# Nanobody changes against a putative pre-16S rRNA nuclease

The target is a putative pre-16S rRNA nuclease from Acidobacteriota.

Target sequence: MARILAVDFGEKRIGLATSDASGTLATPRRTVVRKDDGDAAERLRRFCEEEEVELVIFGIPRSPEGAESPFAARIRSFAGKFAAAAGLPVVFHEETLTSDEAARRTGARRGASLDPVAAAVLLEDFLAHRAEAGKARG

Starting nanobody, numbered sequentially along the chain: QVQLQESGGGLVQAGGSLRLSCAASGSDFSYEMEGWYRQAPGKEREFVAAIYIDGFIIYADSVKGRFTISRDNAKNTVYLQMNSLKPEDTAVYYCAVASATPTVSIYWGQGTQVTVSS

The two are predicted to dock like this:
């Protein structure tokens, strides 16, 4: 099992959540205020090193028309810069909800702490989706 | 479960080319990501290139335009074509695959040495 970091990317703020070592529980961690992509990627790299992260997932919004949105492309661009800085595997997961919408739905009206909760929702969805697929295969 | 075997490393002069291969064996499932990483002595592992199940490709800036990642689904093999090699490309190259089903798993190869002489 890999320790997973979930990244809820935003142009101004980036929410972080991690799994436990077994890859089953998601814990909100912190917000990174994005100054620029290089700075943010380096700060995420340091976080991954400190927390011994082995896999990073980035949430990507689902496109209603199948074409990738400009924001999804922006997320992929940042993920590439992060991957270059961190040397860690990166995977993308289509969100069932946007990061902002998920934060509002969870009642996370406590200011700047909303971003880590959105990242935890992303990670929980990722883990649940994989667990169901595993059961179906046997 | 999944076993990865890299090949194609070796000694080459600066400006030369090598093609690395990573053959996967084991469970029959699609990989979310297949990638190449490298580690030079005394340095941390760094990302080189990745190809995703949907065909999206990412390169590190240091190799963009010189390296090309590709995959052959029939052979369950991913390739790294390395052109215009520089001494700074000297490292052990590892392939890695990420599978999200049935469980989240990361598999690493044993590595293949690439040495670029001036």
């Amino acid at each position: 099992m890999a320790r997973i970091l979930a990244v809820d990317f935003g142009e101004k703020r980036i929410g972080l959540a991690t799994s436990d070592a077994s890859g089953t529980l998601a814990t909100p961690r912190r917000t990174v205020v994005r100054k620029d992509d290089g700075d943010a990627a380096e700060r995420l790299r340091r976080f991954c090193e400190e927390e011994e992260v082995e896999l990073v997932i980035f949430g990507i919004p689902r496109s209603p028309e199948g074409a990738e949105s400009p924001f999804a492309a922006r997320i992929r661009s940042f993920a590439g810069k992060f991957a270059a800085a961190a040397g860690l595997p990166v995977v993308f997961h289509e969100e069932t909800l946007t990061s902002d919408e998920a934060a509002r739905r969870t009642g996370a009206r406590r200011g700047a702490s909303l971003d880590p909760v959105a990242a935890a929702v992303l990670l929980e969805d990722f883990l649940a989706h994989r667990a169901e697929a595993g059961k179906a295969r046997g | 479960q999944v076993q990865l075997q890299e090949s194609g490393g070796g000694l080459v002069q600066a400006g030369g080319s090598l093609r690395l291969s990573c053959a996967a064996s084991g469970s029959d499932f699609s990989y979310e990501m297949e990638g190449w990483y490298r580690q030079a002595p005394g340095k941390e592992r760094e990302f080189v290139a990745a190809i995703y199940i949907d065909g999206f490709i990412i390169y590190a800036d240091s190799v963009k335009g010189r390296f090309t990642i590709s995959r052959d689904n029939a052979k369950n093999t991913v390739y790294l074509q390395m052109n215009s090699l520089k001494p700074e490309d000297t490292a052990v190259y590892y392939c890695a695959v990420a599978s999200a089903t049935p469980t989240v798993s990361i598999y690493w190869g044993q590595g293949t040495q690439v040495t670029v002489s001036s």

Every structure described here, and every gain, loss or tie in affinity, is computed rather than measured.

## CDR2 and CDR3 at the target's strands and loops

The first variant, p.Tyr52Leu in CDR2, has lower predicted affinity than the starting design, our initial reference. Tyr52 hydrogen-bonds to the backbone of target Val90 and packs against Val90 and Phe92. Leucine lies against target Val91 and Phe92 but has no polar group, so the missing hydrogen bond may explain the drop.

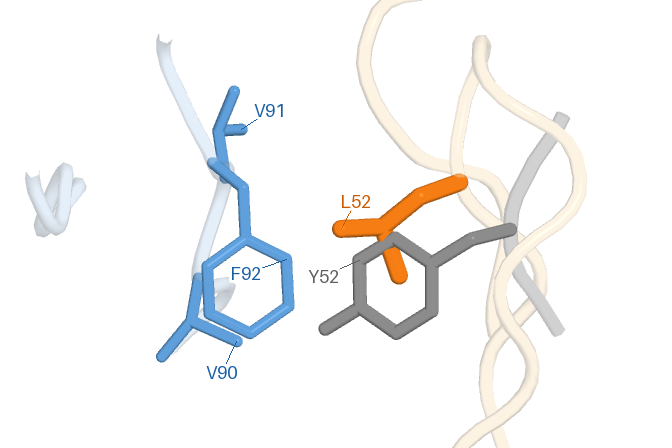
The p.Tyr52Leu change beside target Val90, Val91 and Phe92, with the old side chain gray, the new one orange and target residues blue. Throughout, dashed lines are the polar contacts of just the one model drawn; the text follows the consensus of the predictions, so the two can differ.

With p.Thr101Phe in CDR3, predicted affinity is about the same. The side chain trades contact with target Ala133 for Gly134, apparently finding no pocket that rewards a ring.

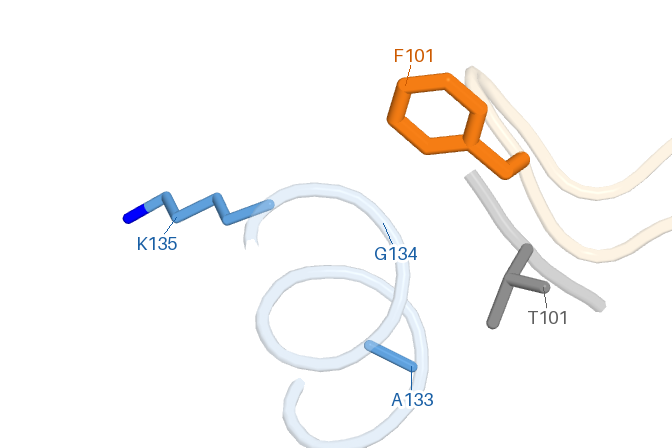
The p.Thr101Phe change near target Ala133, Gly134 and Lys135.

Combining p.Tyr52Asp and p.Asp54Val is predicted to impair binding severely. No reliable complex emerges, so the new contacts are unknown. The pair removes both Tyr52's ring and Asp54's salt bridge to target Arg76, and either loss could matter.

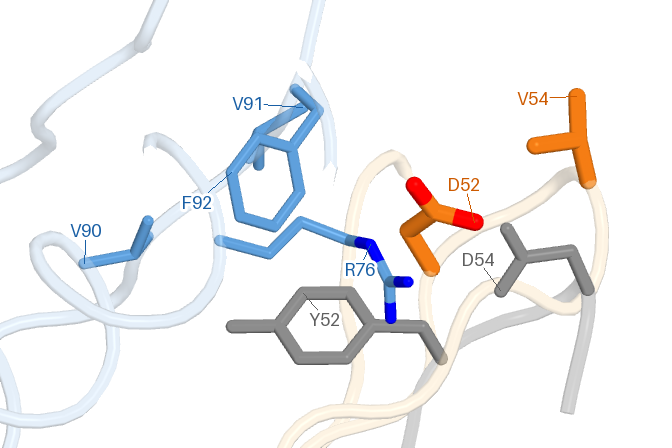
The p.Tyr52Asp and p.Asp54Val changes with target Arg76 and Val90 to Phe92.

Predicted affinity is also far lower with p.Thr101Asn and p.Ile106Arg, and the binder's placement is uncertain. In the reference, Thr101 meets target Ala133, while Ile106 rests on target Leu55 and Pro89. A charge on that nonpolar patch is a plausible cause, though it is not tested alone.

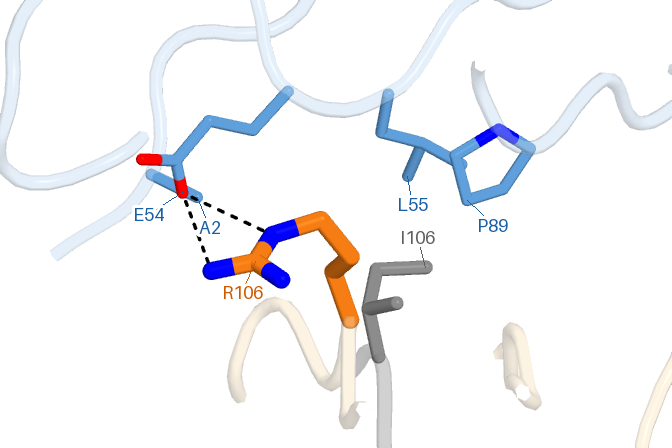
The p.Ile106Arg change among target Ala2, Glu54, Leu55 and Pro89.

## CDR1 and its neighbors along the central strand

On its own, p.Met33Phe is predicted to impair binding greatly, leaving no trustworthy model of the complex. Met33 sits against target Pro89, and a rigid ring may not fit where flexible methionine does.

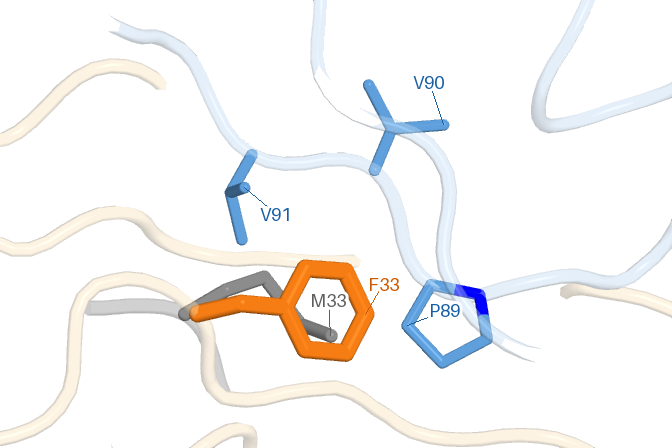
The p.Met33Phe change beside target Pro89, Val90 and Val91.

The pair p.Tyr52Gln and p.Ala100Arg is predicted to improve binding and becomes the reference. Gln52 keeps the hydrogen bond to target Val90 and the packing on Phe92, and adds a bond to Phe92's backbone. An amide can both donate and accept, which suits an exposed strand edge. Ala100 packs against target Arg130, whereas Arg100 brings a like charge near it. Elsewhere, binder Val104 gains a backbone hydrogen bond with target Ala2, and binder Tyr37 loses its bond to target Leu88. Neither change can be credited alone.

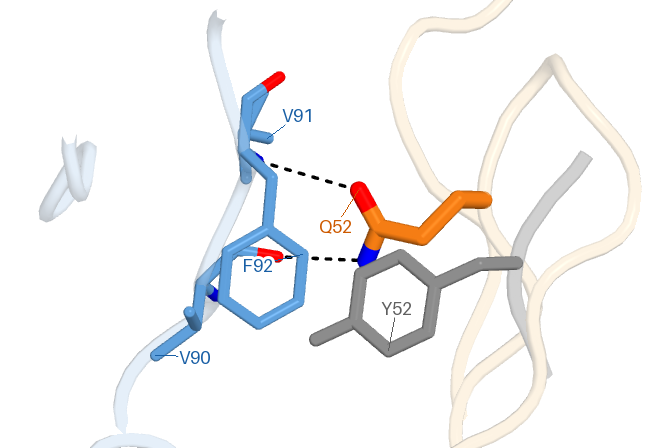
The p.Tyr52Gln change along target Val90, Val91 and Phe92.

Predicted affinity is higher with p.Glu32Leu, which is carried forward too. Glu32 contacts target Val91 and forms a salt bridge with Arg130. Leucine gives up the bridge but packs against both Val91 and Phe126. An acid beside these nonpolar residues may cost more in lost hydration than the bridge repays.

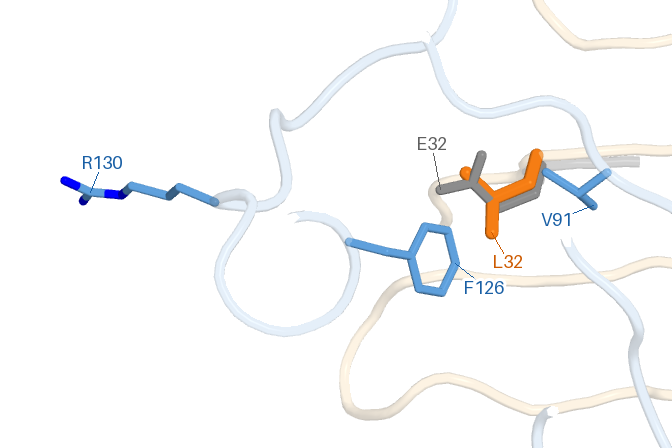
The p.Glu32Leu change with target Val91, Phe126 and Arg130.

Together, p.Ser30Tyr and p.Arg100Tyr leave predicted affinity essentially unchanged. Ser30 has no lasting contact, and Tyr30 only grazes target Arg137. In the current reference, Arg100 hydrogen-bonds to the backbone of target Phe126 and packs against Phe126 and His129. Tyrosine preserves these contacts and extends both kinds to Arg130, suggesting that reach and hydrogen bonding matter more here than charge.

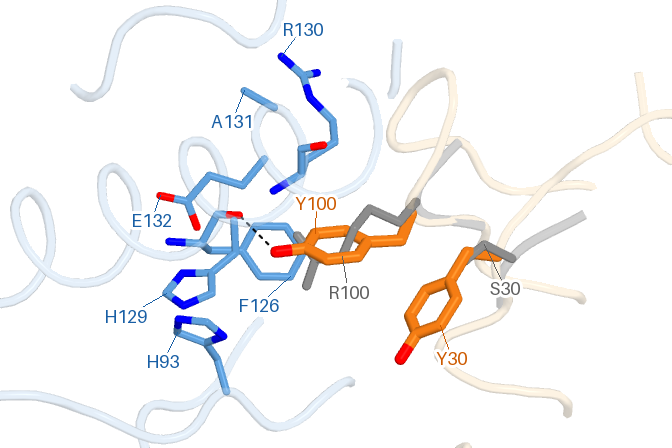
The p.Arg100Tyr and p.Ser30Tyr changes, with target His93, Phe126 and His129 to Glu132.

A variant with p.Tyr31Ile and p.Gln52Tyr is likewise neutral in predicted affinity. Neither residue at 31 steadily engages the target. Restoring Tyr52 gives up the hydrogen bond to target Phe92 but retains the one to Val90 and packs against both. Glutamine therefore has no clear edge over tyrosine in this setting.

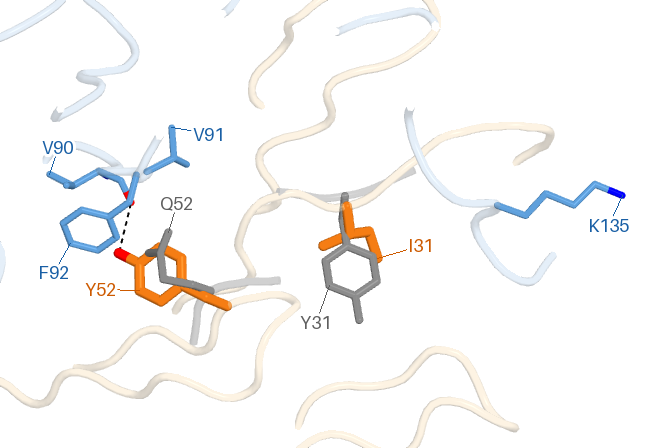
The p.Gln52Tyr and p.Tyr31Ile changes, with target Val90 to Phe92 and Lys135.

## CDR2 and the target's C-terminal tail

Predicted affinity hardly moves with p.Ile53Leu. Isoleucine makes no persistent contact and leucine just brushes target Arg137, as expected of a peripheral position.

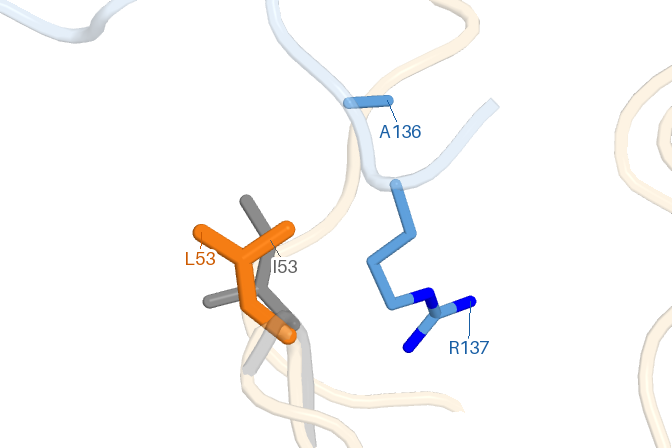
The p.Ile53Leu change near target Ala136 and Arg137.

With p.Ser30Arg and p.Asp54Tyr, predicted affinity is much lower. Unlike Ser30, Arg30 lies against target Arg137 and hydrogen-bonds to its backbone. Tyr54 also meets Arg137, but Asp54's salt bridge to target Arg76 is gone. Both variants that replace Asp54 fare badly, which points to that bridge, although each includes a second change.

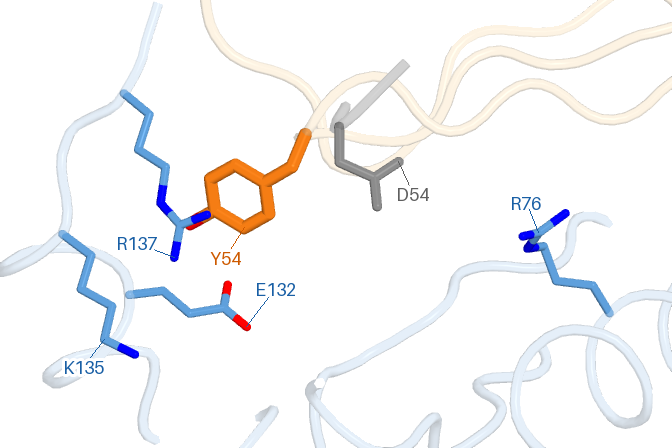
The p.Asp54Tyr change with target Arg76, Glu132, Lys135 and Arg137.

The combination of p.Leu32Arg and p.Ile53Val is predicted to bind about as well as the reference. Arg32 keeps leucine's contact with target Val91, loses Phe126 and hydrogen-bonds to the backbone of Phe92, perhaps an even trade. Val53 picks up target Gly138, while binder Asp54 comes near the like charges of target Glu68 and Glu94. Position 32 evidently need not be purely hydrophobic.

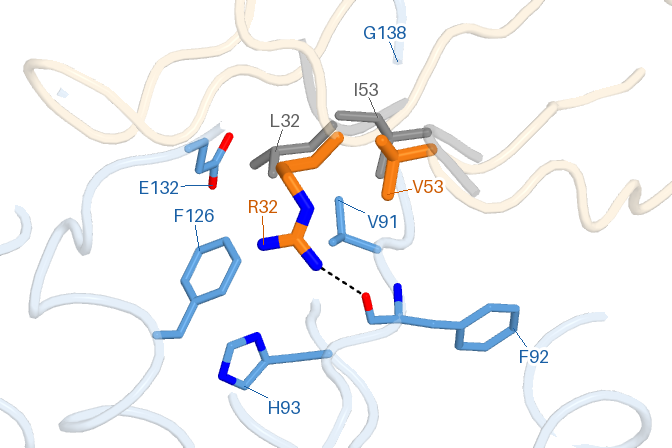
The p.Leu32Arg and p.Ile53Val changes, with target Val91 to His93, Phe126, Glu132 and Gly138.

## The CDR3 tip and the contacts around it

Introducing p.Ile58Met with p.Thr101Gly is predicted to improve binding, and this variant becomes the reference. Met58 packs against target Phe92, as isoleucine does. Thr101 has no stable contact by this stage, and glycine only skims target Ala131. Binder Arg100 gains a hydrogen bond to the backbone of target His129, and binder Arg71 meets target Arg137. Glycine may let the loop settle, or methionine may fit better, but the contacts do not decide between them.

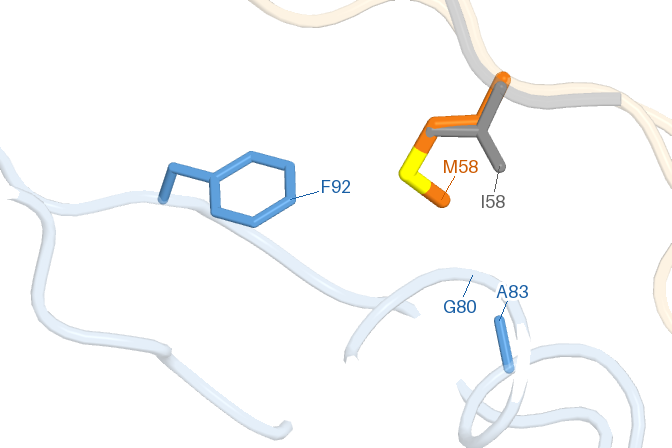
The p.Ile58Met change beside target Gly80, Ala83 and Phe92.

Predicted affinity is lower with p.Pro102Leu and p.Val104Phe. Leu102 makes a glancing contact with target Arg130, where proline has no steady partner. Phe104 retains valine's backbone bond to target Ala2 and its packing on Ile4 and Phe126, and also reaches Leu127 and Arg130. However, binder Arg100 loses its bond to target His129, and binder Tyr37 leaves target Pro89. The larger ring or the loss of proline's rigidity may shift the loop.

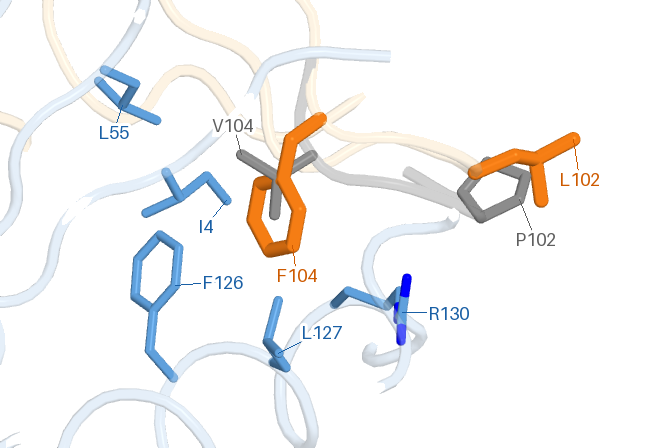
The p.Val104Phe and p.Pro102Leu changes among target Ile4, Leu55, Phe126, Leu127 and Arg130.

Pairing p.Tyr31Ile with p.Thr103Ser makes little difference to predicted affinity. Ser103 keeps threonine's contact with target Met1 and adds Arg130. Tyr31 now rests on target Arg137, a contact isoleucine lacks. Binder Glu34's salt bridge and Arg71's contact with Arg137 also disappear, suggesting that this tail residue contributes little overall.

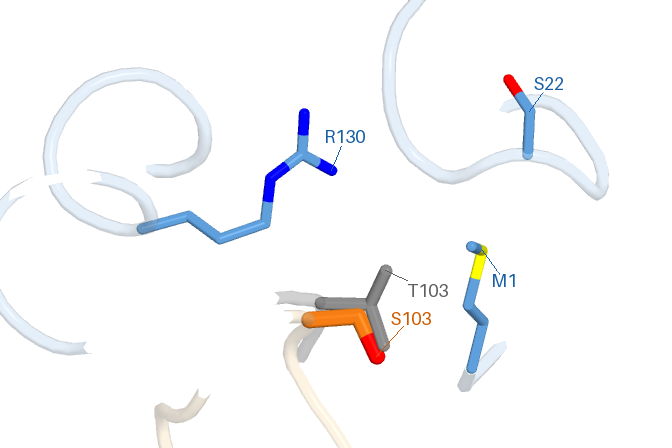
The p.Thr103Ser change near target Met1, Ser22 and Arg130.

## What the target wants from a binder

The best design carries p.Glu32Leu, p.Tyr52Gln, p.Ile58Met, p.Ala100Arg and p.Thr101Gly. Its predicted affinity is far higher than at the start, and its interface is modelled with confidence.

Final sequence: QVQLQESGGGLVQAGGSLRLSCAASGSDFSYLMEGWYRQAPGKEREFVAAIQIDGFIMYADSVKGRFTISRDNAKNTVYLQMNSLKPEDTAVYYCAVASRGPTVSIYWGQGTQVTVSS

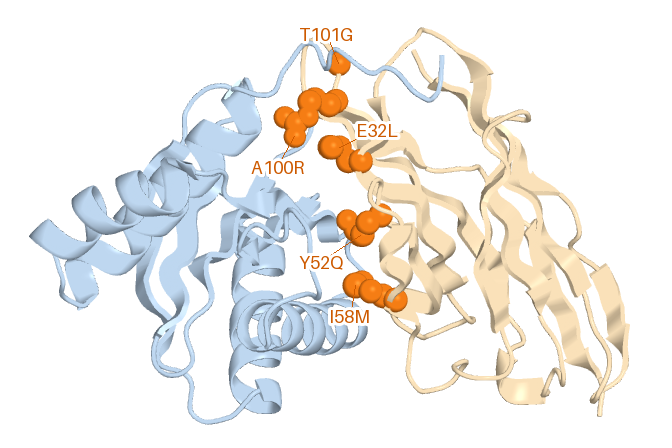
The final complex, with the target pale blue, the binder pale orange and side chains that differ from the start as orange spheres.

The predictions favor nonpolar cover for the target's strands and adjoining loop. Binder Met33, Tyr37, Ile106 and Trp108 surround target Pro89, Phe56 and Met58 meet target Phe92, and Val104 lies on target Ile4 and Phe126. At binder position 32, leucine is preferred to glutamate, and arginine appears tolerated.

The favored polar contacts come from glutamine or tyrosine at 52, bonding to the backbone of target Val90, and arginine or tyrosine at 100, bonding to that of target Phe126. Binder Asp54 is best kept opposite target Arg76.

The predictions argue against leucine at 52 and phenylalanine at 33. With less certainty, because the changes come in pairs, they also discourage aspartate at 52, arginine at 106, and added bulk at 102 and 104. Extra contacts with the target's tail bring no clear predicted benefit.